# A nanobody against ketohydroxyglutarate aldolase

Our target was a ketohydroxyglutarate aldolase from Actinomycetes, possibly just one domain of it. The site was a face of strands, bordered by a short hydrophobic helix and several acidic side chains.

The target sequence: MNNPSPGAEPVGVILSVDPDRFSDVVEALRRTGLTVTGEQPVLGTLAGTIAEDRIPELSRVDGVESVDRERTYRLPPPDSPVE

The starting nanobody: QVQLQESGGGLVQAGGSLRLSCAASGSINSNDAVGWYRQAPGKEREFVAGIRRHGILRYADSVKGRFTISRDNAKNTVYLQMNSLKPEDTAVYYCAVVEVVPVDLDYNNLKLIIYWGQGTQVTVSS

The two are predicted to dock like this:
């Protein structure tokens, strides 16, 4: 069992990808380190997880229109970490 | 749960115009992807137009320059303006919305749910 480095734990991301090239773009994203957790090729929407420090690499994949990270609102909040 | 209702379909002559509406009874996040699909008899349902996250617009090649998708966030409604209609545009048109749902309130575990309307018939006569 490995003890991952800080920033290496998977975080959730939502992506918009070119729907005409959906399968090819998703495959390229997987090679970049994305674990796909949901696909809706109908409107080119993709959900997955990736190491936080790899998120910029997803934006560089040809056919990716956007990458968003969602923060959790239901974690025990010690402080308001980021708004 | 999002419930979607299309309207605005009907019979129109080739070269004419129609405007379809899709009203949502539940909230639609302004960043949720929305769009229109159509299905002609004996064919698979096909993409027509979509508004992607952050407002990115996409159109099928067969409708570019003739159809315009838009949304009115205050009315929770998506529109499809269809101009220069052709007989091959005859189909049932469906509205679709993709909702992002965290599993067990874990925003690192997101599920995508698609909702479809019941469809509205567009018939373009020659």
């Amino acid at each position: 069992m490995n003890n991952p480095s800080p920033g290496a734990e998977p975080v959730g991301v939502i992506l918009s990808v070119d729907p005409d090239r959906f399968s090819d773009v998703v495959e390229a994203l997987r090679r970049t380190g994305l674990t796909v957790t949901g696909e809706q090729p109908v409107l080119g929407t993709l959900a997955g997880t990736i190491a936080e420090d790899r998120i910029p690499e997803l934006s560089r994949v040809d056919g990716v229109e956007s990458v968003d990270r969602e923060r959790t609102y239901r974690l025990p909040p010690p402080d308001s970490p980021v708004e | 749960q999002v419930q979607l209702q299309e309207s605005g379909g009907g019979l129109v002559q080739a070269g004419g115009s129609l405007r379809l509406s899709c009203a949502a009874s539940g909230s639609i996040n302004s960043n949720d992807a929305v769009g229109w699909y159509r299905q002609a008899p004996g064919k698979e349902r096909e993409f027509v137009a979509g508004i992607r996250r952050h407002g990115i617009l996409r159109y099928a090649d067969s409708v570019k320059g003739r159809f315009t998708i838009s949304r009115d966030n205050a009315k929770n409604t998506v529109y499809l303006q269809m101009n220069s209609l052709k007989p091959e545009d005859t189909a049932v048109y469906y509205c679709a919305v993709v909702e992002v749902v965290p599993v067990d309130l874990d925003y690192n575990n997101l599920k995508l749910i698609i909702y479809w309307g019941q469809g509205t018939q567009v018939t373009v006569s020659s």

Every structure and binding effect here came from computation, and none was measured at the bench. A script made each candidate by editing the working design, the best so far. Residues were numbered sequentially along each chain, without an antibody scheme.

## The strand face and its borders

We began with A33M and R52H, which ranked lower. In CDR2, the binder's Arg52 had hydrogen-bonded to the target backbone at Val17 and Leu43, rested on Pro19 and formed a salt bridge with Glu65. Histidine, shorter and mostly neutral, only packed against target Ser16, a plausible cause of the drop. In CDR1, methionine traded alanine's contact with target Leu43 for Thr45.

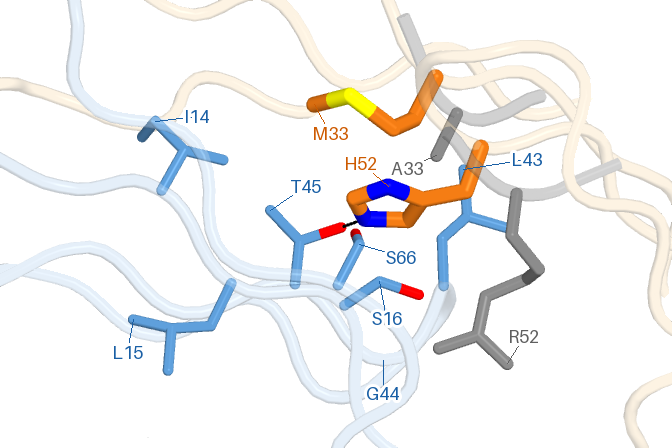
R52H and A33M near target Ser16, Leu43 and Thr45, with old side chains gray, new ones orange and target residues blue. Each close-up shows one of several predicted models, with close polar atoms joined by dashes; a bond that most other predictions lack is treated as absent in the text.

L105W with N108L left the ranking about level, so neither was kept. In CDR3, position 105 only grazed the target with either side chain. Leucine at 108 retained the contact with target Val11 and exchanged a hydrogen bond to the Gly12 backbone for packing against Thr49, perhaps an even trade.

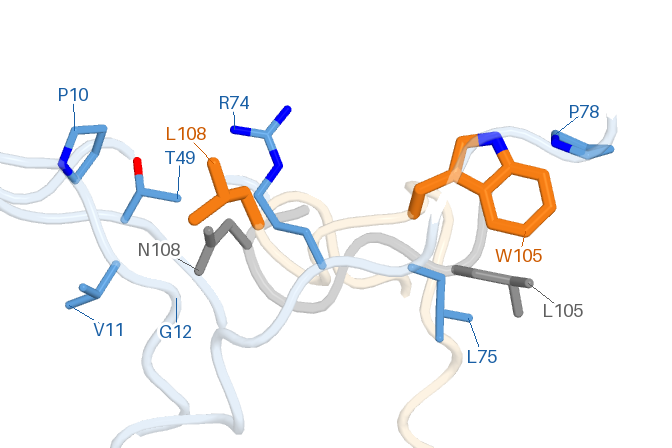
N108L and L105W with target Val11, Gly12, Thr49, Arg74 and Leu75.

Next came R53D and L112T, strongly disfavored by the calculation. The binder's Arg53 had lain against target Ile14 and paired with Asp68 and Glu70, acids likely to repel an aspartate. Its Leu112, in CDR3, had covered two target strands, Gly38 to Gln40 and Thr45 to Ala47. The candidate could not be placed reliably, so its new contacts were unknown.

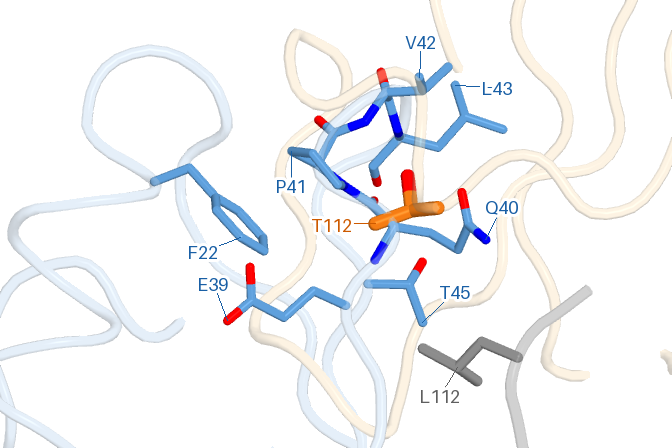
L112T, overlaid on the earlier pose, near target Glu39, Gln40 and Thr45.

The pair I56E and V100I was computed to be unfavorable. In CDR2, Ile56 had touched target Glu65, and glutamate now put like charges together, the likeliest cost. CDR3 position 100 still met target Ile14, although the binder's Leu110 lost its backbone hydrogen bond to target Thr37.

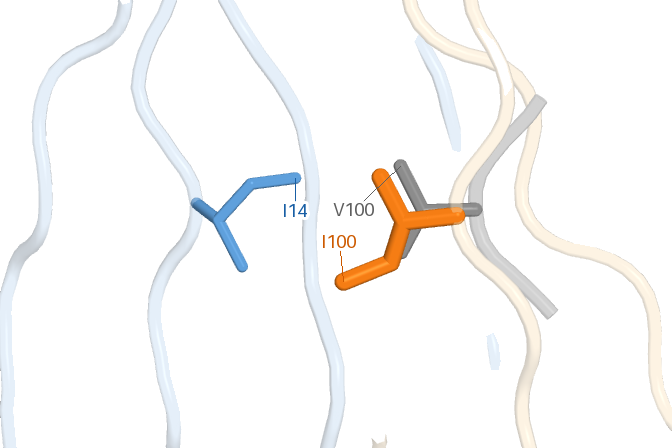
V100I beside target Ile14.

## The short helix and neighboring strands

A33G with I114T ranked far lower. The binder's Ala33 had met target Leu43 on the helix, while its Ile114, in CDR3, had leaned on target Gln40 and Val42. Both edits removed nonpolar surface, which may have mattered, but no trustworthy pose emerged to confirm it.

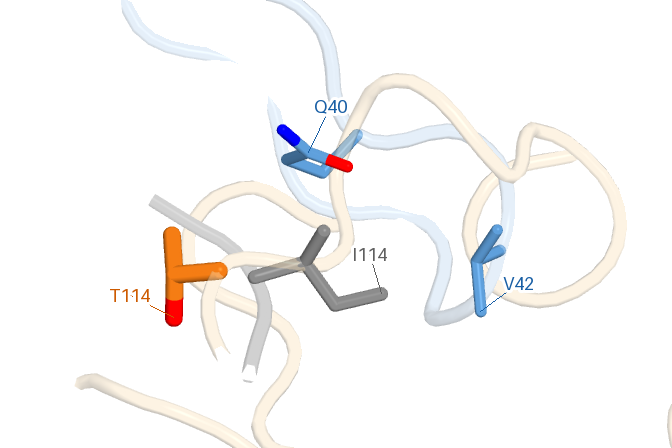
I114T, overlaid on the earlier pose, beside target Gln40 and Val42.

R52L and I114D were expected to hurt greatly. Again, the binder's placement was uncertain. Leucine could supply neither arginine's hydrogen bonds to the target backbone nor its charge opposite Glu65, and aspartate put a short acid where isoleucine had covered target Val42. Either edit could have been responsible.

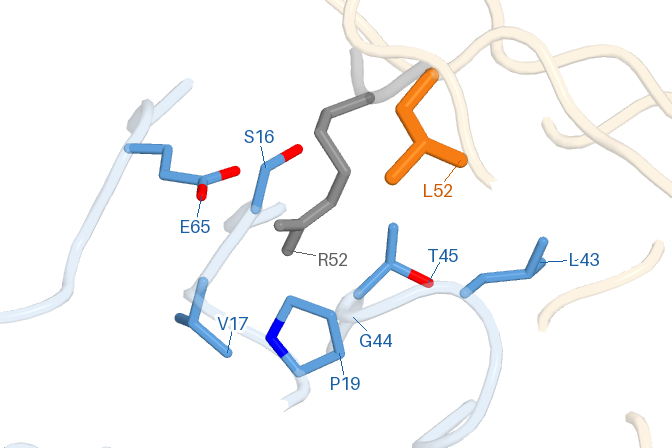
R52L among target Val17, Pro19, Leu43 and Glu65.

The candidate carrying R53P and L112G was heavily disfavored, and gave no dependable pose. Proline removed the charge facing target Asp68 and Glu70, while glycine removed the side chain spanning the strands around Glu39 and Thr45. Both could also have reshaped their loops.

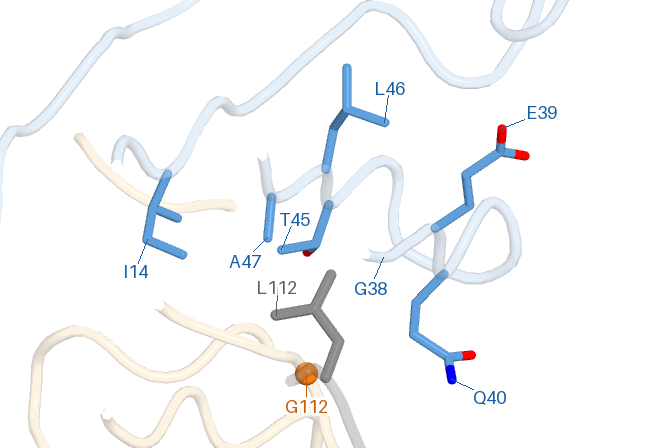
L112G, overlaid on the earlier pose, with target Gly38, Glu39, Thr45 and Ala47.

G35I together with D106S ranked much lower. In CDR1, Gly35 had scarcely reached target Leu43, and isoleucine now packed against it. Yet framework Tyr37 lost its hydrogen bond to the target's Val42 backbone, and the binder's Arg52 and Arg53 lost their packing on target Pro19 and salt bridge to Glu70, respectively. Since CDR3 position 106 made no lasting contact either way, the added bulk at 35 probably nudged the interface.

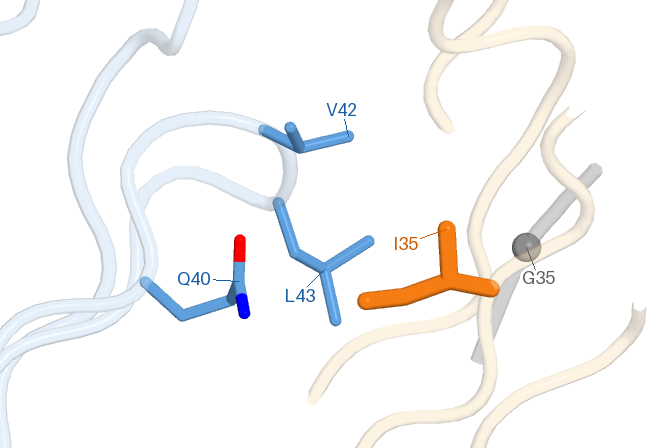
G35I facing target Gln40, Val42 and Leu43.

## CDR2 and the acidic patch

H54N with I114E was computed to be favorable, and became the working design. In CDR2, His54 had hydrogen-bonded to target Asp68, whereas asparagine bonded to Glu65 and touched Ser16. The binder's Glu114 gave up target Val42 but hydrogen-bonded to Gln40, whose amide is a natural partner for a carboxylate.

Other contacts shifted too. Framework Tyr37 switched its hydrogen bond from target Val42 to Gln40, framework Phe47 settled against target Val42 and Leu43, and the binder's Arg53 lost its salt bridge to target Asp68. Neither edit could be credited alone.

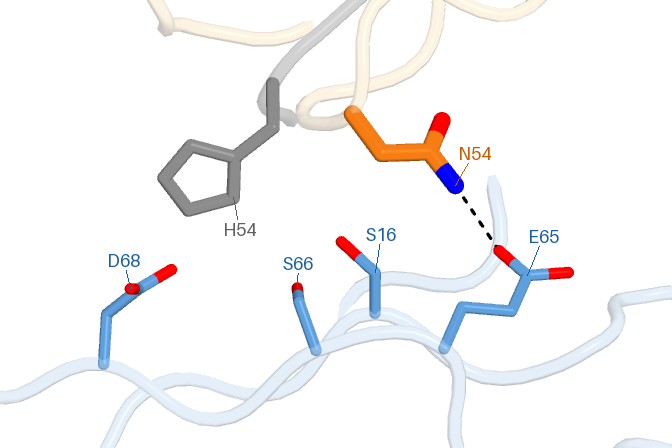
H54N near target Ser16, Glu65 and Asp68.

Adding A33P and I56R produced a candidate that ranked higher, and both edits were carried forward. The binder's Pro33 reached target Thr45 as well as Leu43. Its Ile56 had by now only brushed target Glu65, but arginine made a salt bridge there. Given the earlier glutamate result, charge complementarity seemed a reasonable explanation, though proline's compact ring may have contributed. Meanwhile, the binder's Arg53 regained target Asp68, and its Tyr107 left target Glu70.

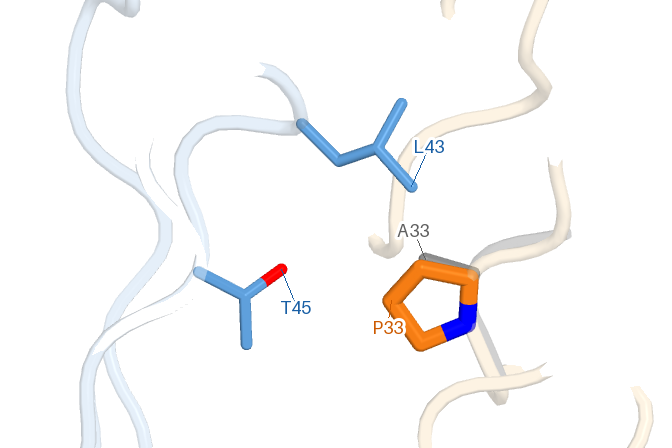
A33P beside target Leu43 and Thr45.

For G50V and R53T, the calculation was strongly unfavorable. No reliable pose was found. Gly50, in CDR2, had sat just within reach of target Leu43, perhaps with little room for valine. Threonine at 53 could not replace the salt bridge to target Asp68, a shortcoming shared with aspartate and proline.

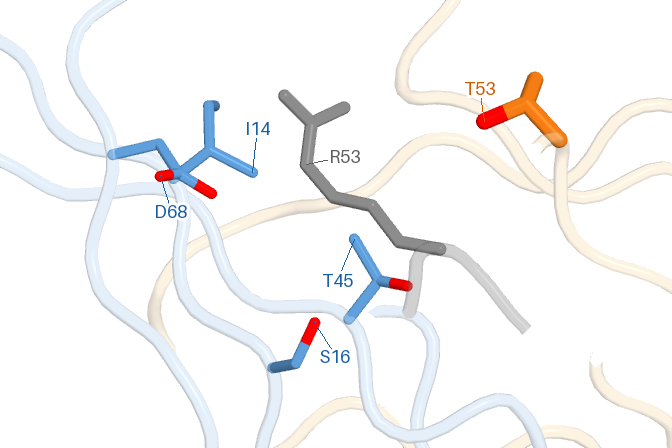
R53T, overlaid on the earlier pose, near target Ile14, Ser16 and Asp68.

## CDR3 and the rim of the site

Y107R and N109L ranked about the same as the working design, and were set aside. The binder's Tyr107 had only skimmed target Gly12 and Arg71, and arginine found no steady partner. Position 109 stayed at the fringe of target Thr37 and Thr49, so there was apparently little to lose.

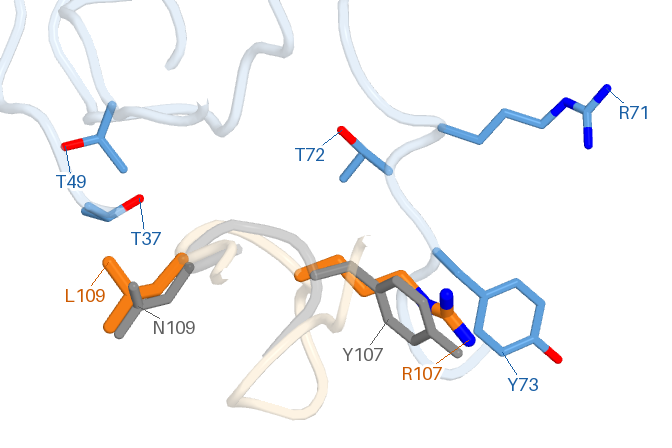
Y107R and N109L with target Thr37, Thr49 and Arg71.

R58Y with L110Y was expected to hurt. In CDR2, Arg58 by now formed a salt bridge with target Asp20, touched Pro19 and Val42, and hydrogen-bonded to the Val42 backbone. Tyrosine kept only Pro19 and a hydrogen bond to Asp20. The binder's Tyr110 retained leucine's contacts and added a hydrogen bond to the target's Glu70 backbone, while its Asn108 slipped off target Val11. The losses seemingly outweighed the gain.

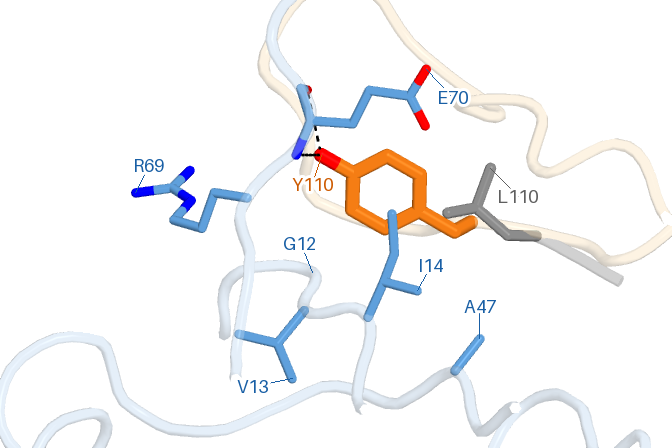
L110Y among target Gly12, Ile14 and Glu70.

## Around the target's Leu43

P33F and N109Q ranked far below the working design. Phenylalanine still met target Leu43 and Thr45, glutamine packed against Thr49, and the binder's Asn108 lost target Val11. These contacts did not explain so large a drop, although the earlier methionine result also suggested limited room at position 33.

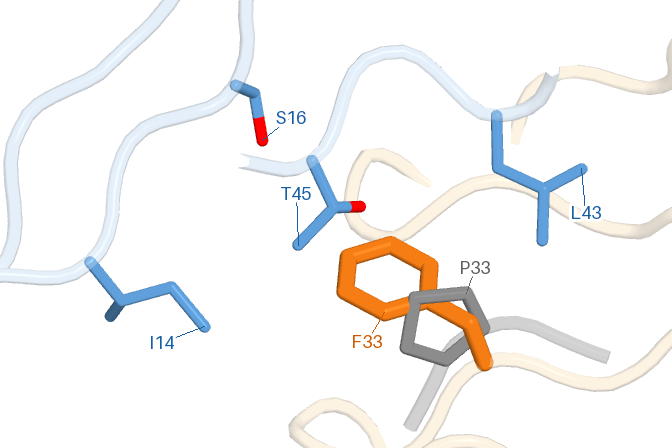
P33F near target Ile14, Ser16, Leu43 and Thr45.

The conservative edits R52K and V100L were disfavored by the calculation. Lysine kept the salt bridge to target Glu65 and the packing against Pro19 and Leu43, but lost the hydrogen bonds to the Val17 and Leu43 backbone. This suggested that arginine's branched head offered more than charge. The other edit may also have cost something: the binder's Leu100 still touched target Ile14, but its Leu112 lost target Ala47.

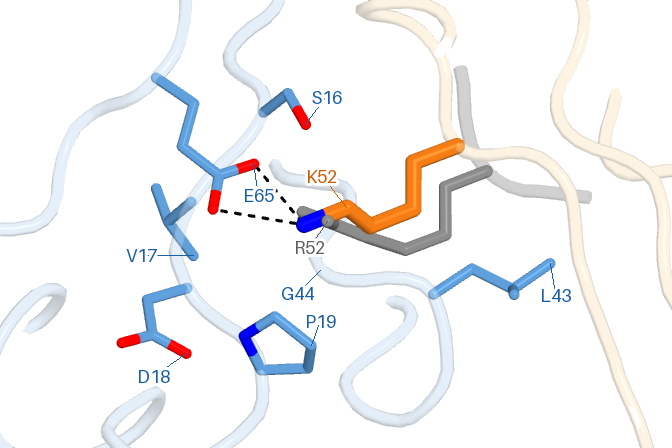
R52K with target Val17, Pro19, Leu43 and Glu65.

R58D with V98Q was computed to be highly unfavorable. Aspartate lost arginine's contacts and hardly reached target Leu43, possibly repelled by Asp20. The binder's Arg52 also lost its hydrogen bonds to the target backbone. In CDR3, glutamine kept valine's contact with target Gln40 and added hydrogen bonds to Gln40 and Thr45, evidently without compensating.

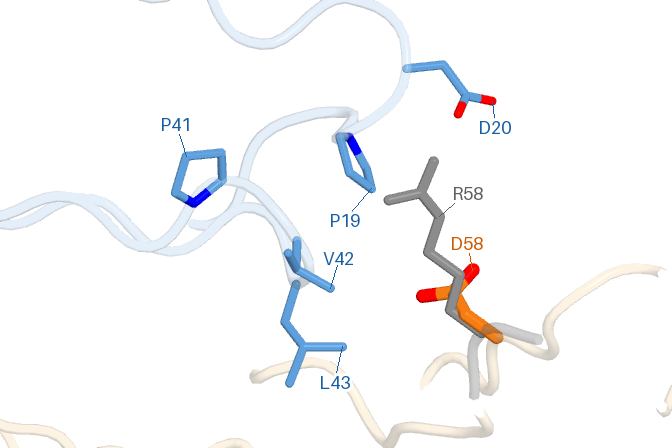
R58D near target Pro19, Asp20, Val42 and Leu43.

## The whole interface

The best design carried A33P, H54N, I56R and I114E. It ranked far higher than the start, with a confidently predicted interface.

Its sequence: QVQLQESGGGLVQAGGSLRLSCAASGSINSNDPVGWYRQAPGKEREFVAGIRRNGRLRYADSVKGRFTISRDNAKNTVYLQMNSLKPEDTAVYYCAVVEVVPVDLDYNNLKLIEYWGQGTQVTVSS

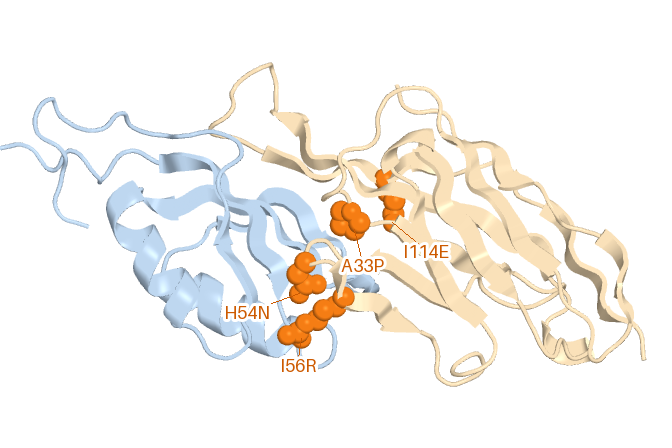
The final complex, with the target pale blue, the binder pale orange and side chains that differ from the start as orange spheres.

So what did this target want? Because edits always came in pairs, preferences at single positions remained inferences. The predictions favored a positively charged CDR2, with arginines at 52, 53, 56 and 58 facing target Glu65, Asp68 and Asp20, and those at 52 and 58 also bonding to the target backbone. They favored hydrogen-bonding partners at binder positions 54 and 114, opposite target Glu65 and Gln40. Nonpolar packing completed the interface, with the binder's compact Pro33 and aromatic Tyr37 and Phe47 at the helix, and its Val100, Leu110 and Leu112 on the strands.

Edits at binder positions 105 and 107 appeared to matter little. The predictions argued against acids in CDR2, replacing its arginines, shrinking Leu112, and crowding the target's Leu43 with bulk at binder positions 33, 35 or 50.